The target was a eukaryotic peptidylprolyl isomerase, an enzyme that interconverts the cis and trans forms of peptide bonds preceding proline.

Its sequence: MGVDIVNIKDGDGVNFPKVGDTVRIHYTGTLKSDGKQFDSSVTRNRPFETQIGVGNVIRGWDEGVPKLSLGQKAKLIISSDFGYGARGAGGGSIPPNADLVFEVELLAINGKGVA

The starting design, a 94-residue minibinder: EKYSEEYFKKLEKMLDELGFSEEAKKFIIKVLKEIKAYGFARNLVNFYEEKKKKGEDLKETINNLIDNFFLMKALEYESEKLKELIKELEKLLQ

Folding the sequences together gives this model.
Amino acid sequence: MGVDIVNIKDGDGVNFPKVGDTVRIHYTGTLKSDGKQFDSSVTRNRPFETQIGVGNVIRGWDEGVPKLSLGQKAKLIISSDFGYGARGAGGGSIPPNADLVFEVELLAINGKGVA
Amino acid sequence: EKYSEEYFKKLEKMLDELGFSEEAKKFIIKVLKEIKAYGFARNLVNFYEEKKKKGEDLKETINNLIDNFFLMKALEYESEKLKELIKELEKLLQ
Repeated sequence: MGVDIVNIKDGDGVNFPKVGDTVRIHYTGTLKSDGKQFDSSVTRNRPFETQIGVGNVIRGWDEGVPKLSLGQKAKLIISSDFGYGARGAGGGSIPPNADLVFEVELLAINGKGVA
Repeated sequence: EKYSEEYFKKLEKMLDELGFSEEAKKFIIKVLKEIKAYGFARNLVNFYEEKKKKGEDLKETINNLIDNFFLMKALEYESEKLKELIKELEKLLQ
């Protein structure tokens, strides 16, 4: 249980987010059970920016994203207890106890992107 | 709740210092209180105070953090009311 990381594209292998850093990410979230997309920053054509490691996002992101280096693209496979738990979210689009898959690309740390 | 009021006062001061309009400031605080986003408010104030000491220009970053947080909360609740509030906020922050 928790978050498993499946690499898609290597990052720089050097710059990793620290607790409290801001990160800029493109993501697409799908339900693990059937692959149905519930959200994507890519379809909004706007990267998502947040502080990481401080409880502003689901635990699967807070623990998984710091393991990515700048420029890395990966799948975060997140068990429901690291996601939205028994309550779900999105008025039912994320049902109770849903495992989640986020395809994420780490675009910047503290405003500093890949060259 | 009394701890959250202290941080909302600090948040209001932060928004003033960054040059947010009175209307945007009141709206941001209203929505954060309504959805009880006390942890986000505390995290944002602490982030600002830490980065401000380094002389960084933070308005754009703070704006993005707030806007993205509201967007995520609108998704979590799937609330047409919250989505309308976010659209109104975007007009105010223009």

The site spanned a target strand around Phe48 and Glu49, nearby Arg44 and Arg46, and loops around Asn56 and Gly90. The binder faced it mainly with its third and fourth helices. Nothing was measured: every structure and every effect on binding came from computation.

## Position 75, glutamate

We began with glutamate in place of the binder's Leu75, whose backbone hydrogen-bonded to the target's Gly90. From what the model said, this likely diminished binding. No reliable pose emerged; perhaps the target's nearby Asp39 repelled the new carboxylate. We kept leucine.

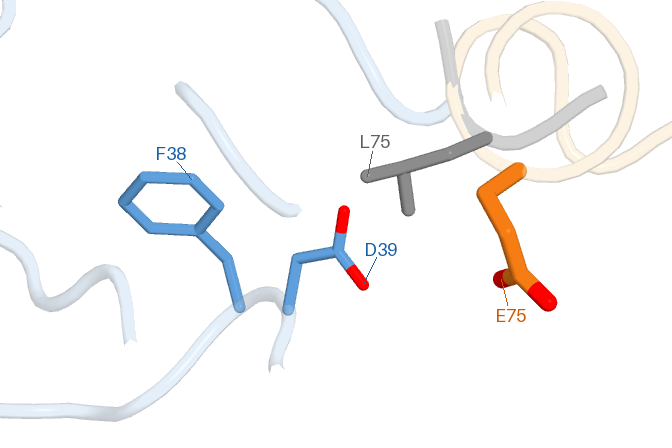
Glutamate in place of Leu75 near the target's Phe38 and Asp39, with the old side chain gray, the new one orange and target residues blue. Dashes in these pictures mark polar contacts in a single prediction; the discussion ignores those that don't recur across predictions.

## Position 76

Next came histidine in place of Glu76, which lay against the target's Tyr84 and shared a backbone hydrogen bond with Gly90. Once this substitution was made, the predicted interaction was undermined. The binder's placement became uncertain, possibly because a ring fitted less well there than a flexible acid. Glutamate stayed.

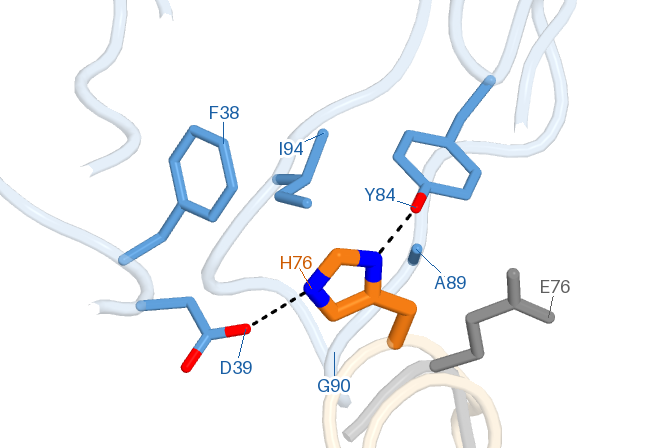
Histidine in place of Glu76, with the target's Tyr84, Ala89 and Gly90.

## Position 75, tyrosine

Then we had tyrosine in place of Leu75, again at the backbone link to the target's Gly90. Binding was expected to decrease relative to the running best. With no dependable pose, there were no contacts to explain why, and leucine remained.

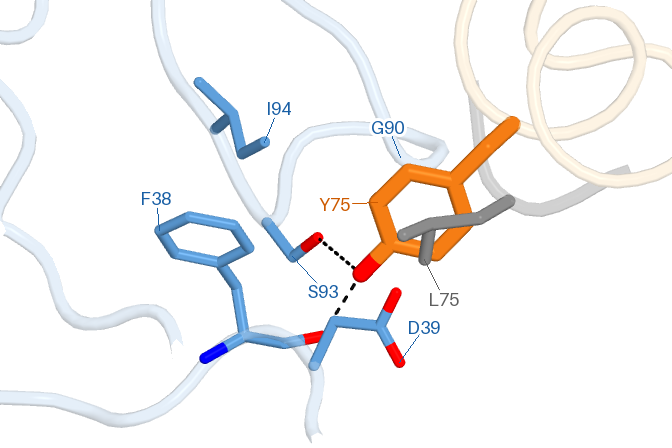
Tyrosine in place of Leu75, with the target's Phe38, Asp39 and Ile94.

## Position 68, lysine

This variant had lysine in place of Asn68, which rested on the target's Phe48 and Glu49 and hydrogen-bonded to the latter's backbone. Taking on lysine meant a predicted loss of binding. The model could not settle on a pose. Lysine was probably too long for a spot so close to the strand, and it was dropped.

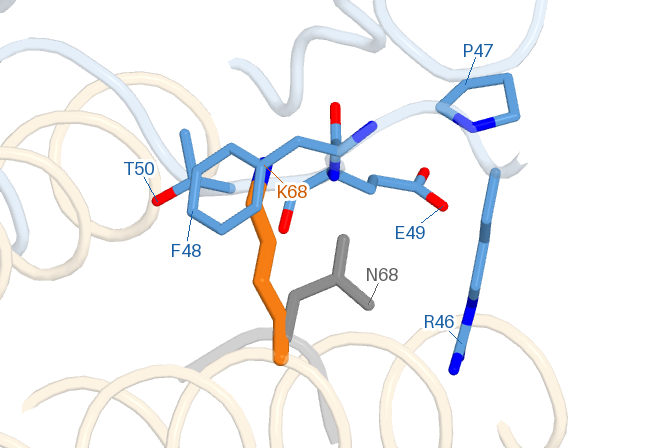
Lysine in place of Asn68, laid onto the earlier design's pose beside the target's Phe48 and Glu49.

## Position 39

In the third helix came arginine in place of Gly39, which had no steady target contact. According to the model, this likely enhanced binding. Arginine lay against the target's Gly55, and the binder's Glu76 gained a hydrogen bond to Tyr84, although positions 75 and 78 lost theirs to the target's Gly90 and Gly91. Longer reach, or a steadier helix without glycine, may have helped. This became the running best.

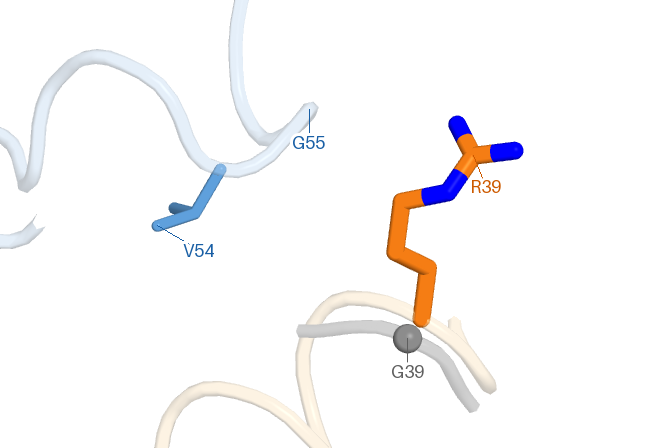
Arginine in place of Gly39, with the target's Val54 and Gly55.

## Position 77

Next was phenylalanine in place of Tyr77, which only grazed the target's Gly90 and Gly91. With that substitution made, the modelled interaction was strengthened. Phenylalanine held no lasting target contact, so the interface offered no explanation. It was carried forward.

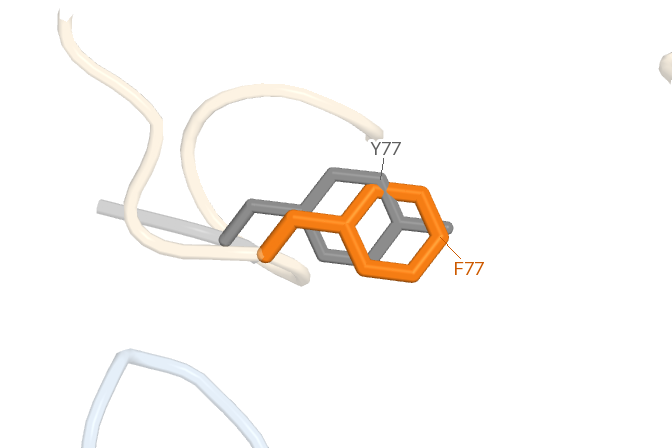
Phenylalanine in place of Tyr77, with no target residue close enough to draw.

## Position 68, serine

Here we had serine in place of Asn68, the residue against the target's Phe48 and Glu49. Binding was expected to increase over the running best. Serine preserved that packing and the hydrogen bond to Glu49's backbone, while the binder's Asn64 now also packed against Glu49. A smaller hydrogen-bond donor plausibly let the helix sit more snugly, consistent with lysine's result. Serine was retained.

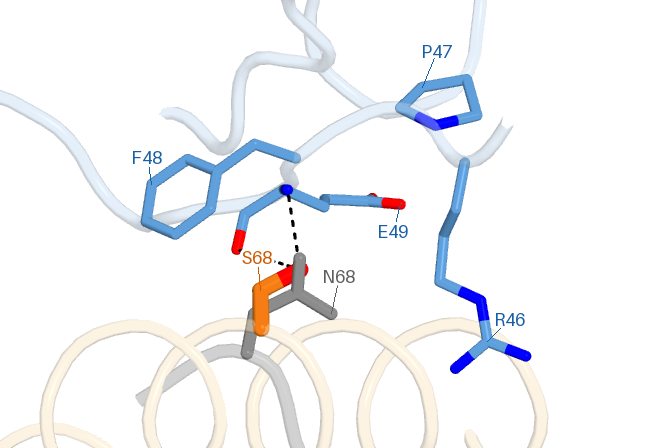
Serine in place of Asn68, with the target's Phe48 and Glu49.

## Positions 40, 43, 47 and 76

This variant combined histidine in place of Phe40, serine in place of Asn43, threonine in place of Phe47 and tryptophan in place of Glu76. On the target, Phe40 had brushed Asn56, Asn43 had hydrogen-bonded to Val54 and Asn56, Phe47 had covered Thr22 and Gln51, and Glu76 had held Tyr84 and Gly90. The predicted result was a large loss of binding, with no trustworthy pose. Disturbing several anchors at once was the likely cause, though none could be singled out. All were discarded.

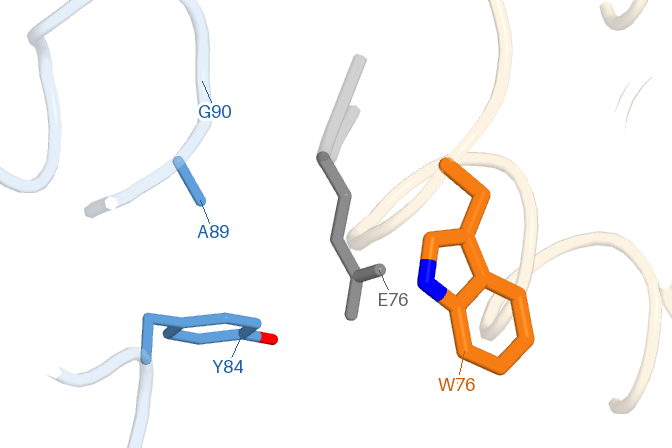
Tryptophan in place of Glu76, laid onto the earlier design's pose near the target's Tyr84 and Gly90.

## Positions 71 and 75

Then came glutamate in place of Leu71, which leaned on the target's Arg44, and phenylalanine in place of Leu75, by now only skimming Asp39, Arg44 and Gly90. From what the model said, the pair likely enhanced binding. Glu71 formed salt bridges with the target's Arg44 and Arg46, and Phe75 nestled against Phe38, Asp39, Gly90 and Ile94. Matching charges and filling a largely nonpolar pocket could both have contributed. Tyrosine's hydroxyl may have been unwelcome in that pocket, though it was tried in a different background. Both substitutions were kept.

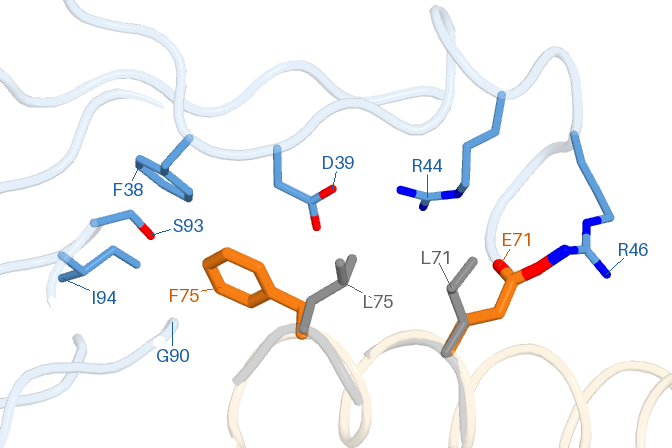
Glutamate in place of Leu71 and phenylalanine in place of Leu75, with the target's Phe38, Arg44, Arg46 and Ile94.

## Positions 12, 65, 67 and 78

We next had serine in place of Glu12, glutamine in place of Leu65, leucine in place of Asp67 and glycine in place of Glu78. Glu12 had no steady partner on the target, Leu65 touched Thr22, Glu49 and Thr50, Asp67 formed a salt bridge with Arg46, and Glu78 touched Gly91. Once these were made, the predicted interaction was strengthened.

The new residues touched less, with only Gln65 packing firmly, against the target's Glu49. Elsewhere, however, the binder's Asn43 gained a backbone hydrogen bond with Gln51, Thr61 hydrogen-bonded to Glu49, and Met72 reached Val57. The binder may have seated better overall, and the whole set went forward.

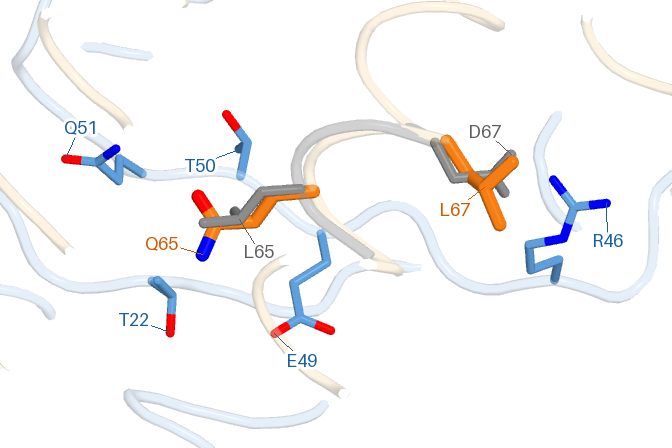
Glutamine in place of Leu65 and leucine in place of Asp67, with the target's Thr22, Arg46 and Glu49.

## Positions 40, 68, 76 and 90

This variant carried methionine in place of Phe40, alanine in place of Ser68, aspartate in place of Glu76 and lysine in place of Glu90. The old residues had, respectively, grazed the target's Asn56, engaged Phe48 and Glu49, held Tyr84 and Gly90, and formed a salt bridge with Arg46. Binding was expected to fall far below the running best.

Ala68 lost the hydrogen bond to the target's Glu49, Asp76 kept Tyr84 but lost Gly90, and Lys90 set a positive charge beside Arg46. Any of these might have hurt, and the variant was set aside.

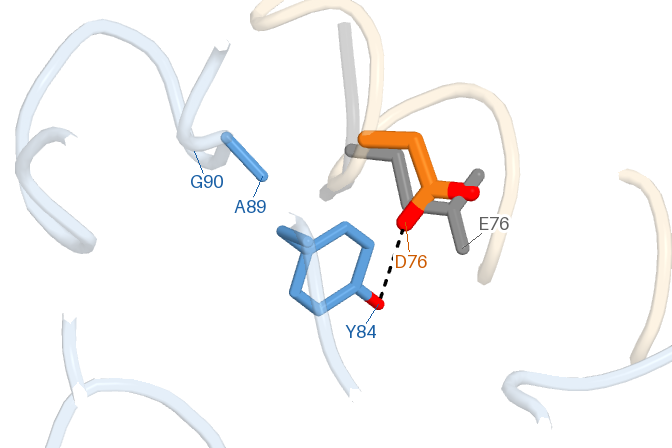
Aspartate in place of Glu76, with the target's Tyr84 and Gly90.

## Positions 50 and 62

Next came lysine in place of Glu50 and valine in place of Ile62, neither position steadily touching the target. The predicted result was essentially no change in binding. The new residues stayed off the interface too, which probably explained it, and neither was adopted.

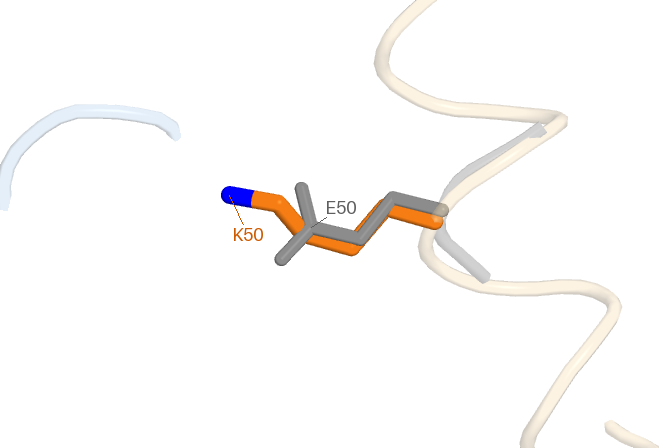
Lysine in place of Glu50, with no target residue close enough to draw.

## Positions 40, 61, 69 and 90

Here we had leucine in place of Phe40, tyrosine in place of Thr61, threonine in place of Phe69 and tryptophan in place of Glu90. Both phenylalanines had brushed the target's Asn56, Thr61 had hydrogen-bonded to Glu49, and Glu90 had paired with Arg46. By the model's account, these likely diminished binding greatly.

Leu40 now packed against the target's Asn56, Tyr61 against Asn110 and Gly111, and Trp90 against Arg46, but the hydrogen bond and salt bridge were gone. The binder's Phe47 also slipped off Thr22. Added packing apparently could not replace those interactions, and the running best stood.

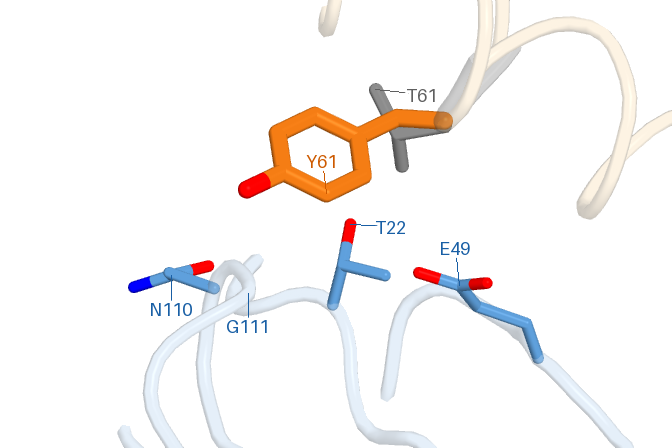
Tyrosine in place of Thr61, with the target's Glu49, Asn110 and Gly111.

## Positions 40, 44, 67 and 69

This variant brought tyrosine in place of Phe40, arginine in place of Leu44, glutamate in place of Leu67 and leucine in place of Phe69. All had made only glancing contact: the phenylalanines with the target's Asn56, Leu44 with Gln51, and Leu67 with Arg46. With these in place, the modelled interaction was severely undermined.

Tyr40 packed against the target's Asn56 and Arg44 hydrogen-bonded to Gln51. However, the binder's Asn43 lost its hydrogen bonds to Gln51 and Val54, and Arg39 left Gly55 for Val54's backbone. The third helix may have been nudged out of position. None was kept.

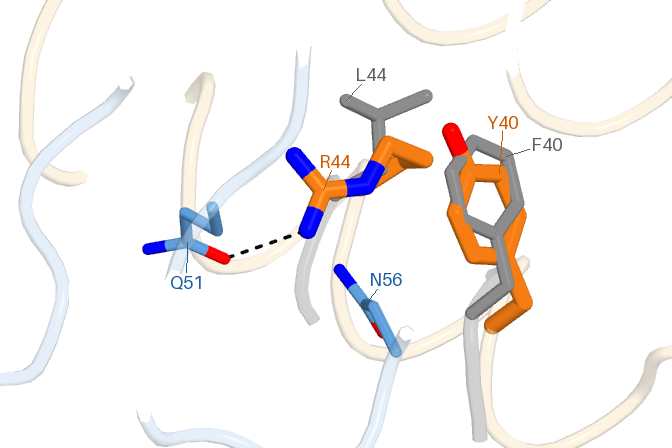
Arginine in place of Leu44 and tyrosine in place of Phe40, with the target's Gln51 and Asn56.

## Position 4

Then came arginine in place of Ser4, in the first helix, with no steady target contact. Binding was expected to stay about level with the running best. Arginine found no partner either, presumably being too distant, and serine stayed.

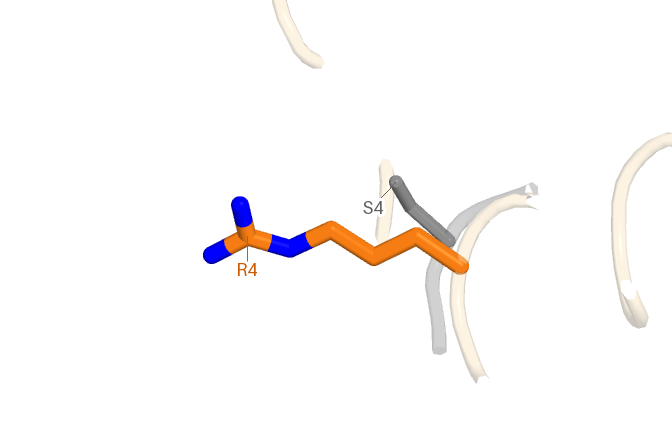
Arginine in place of Ser4, with no target residue close enough to draw.

## Position 19

We also had asparagine in place of Gly19, a loop residue clear of the target. Taking it on brought no appreciable change in predicted binding. Asparagine likewise made no steady contact, the likely reason, and glycine remained.

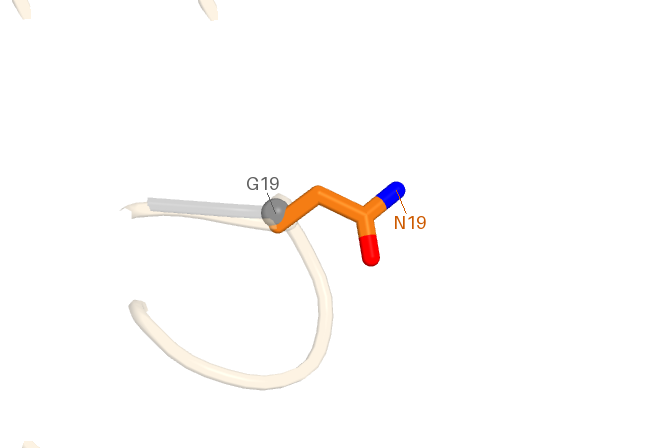
Asparagine in place of Gly19, with no target residue close enough to draw.

## What the target wanted

The overall best was the variant that added Ser12, Gln65, Leu67 and Gly78 to Arg39, Ser68, Glu71, Phe75 and Phe77. It was predicted to bind far better than the start, with a confidently modelled interface.

Its sequence: EKYSEEYFKKLSKMLDELGFSEEAKKFIIKVLKEIKAYRFARNLVNFYEEKKKKGEDLKETINNQILSFFEMKAFEFGSEKLKELIKELEKLLQ

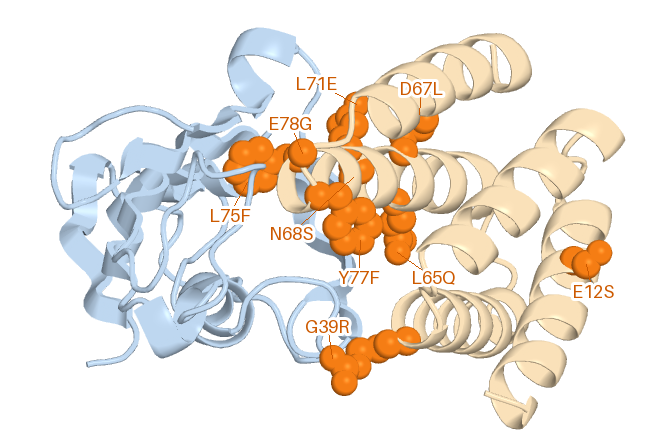
The final complex, with the target pale blue, the binder pale orange and side chains that differ from the start as orange spheres.

Along the binder's fourth helix, the predictions favored a small hydrogen-bond donor at 68 against the target's Glu49 backbone, with polar residues at 61, 64 and 65 around that same glutamate. They favored methionine at 72 over the target's Phe48 and Val57, phenylalanine at 75 beside Phe38 and Ile94, and glutamate at 76 for Tyr84 and Gly90. Acids at binder positions 71 and 90 complemented the target's arginine patch. In the third helix, Arg39 reached the target's Gly55, Asn43 hydrogen-bonded to Gln51, Val54 and Asn56, and Phe47 covered Thr22 and Gln51.

The predictions argued against lysine at binder position 68, glutamate or tyrosine at 75, and histidine at 76. More tentatively, since these substitutions came only in groups, they discouraged replacing Phe40, putting positive charge beside the target's Arg46, and trading established hydrogen bonds or salt bridges for bulk.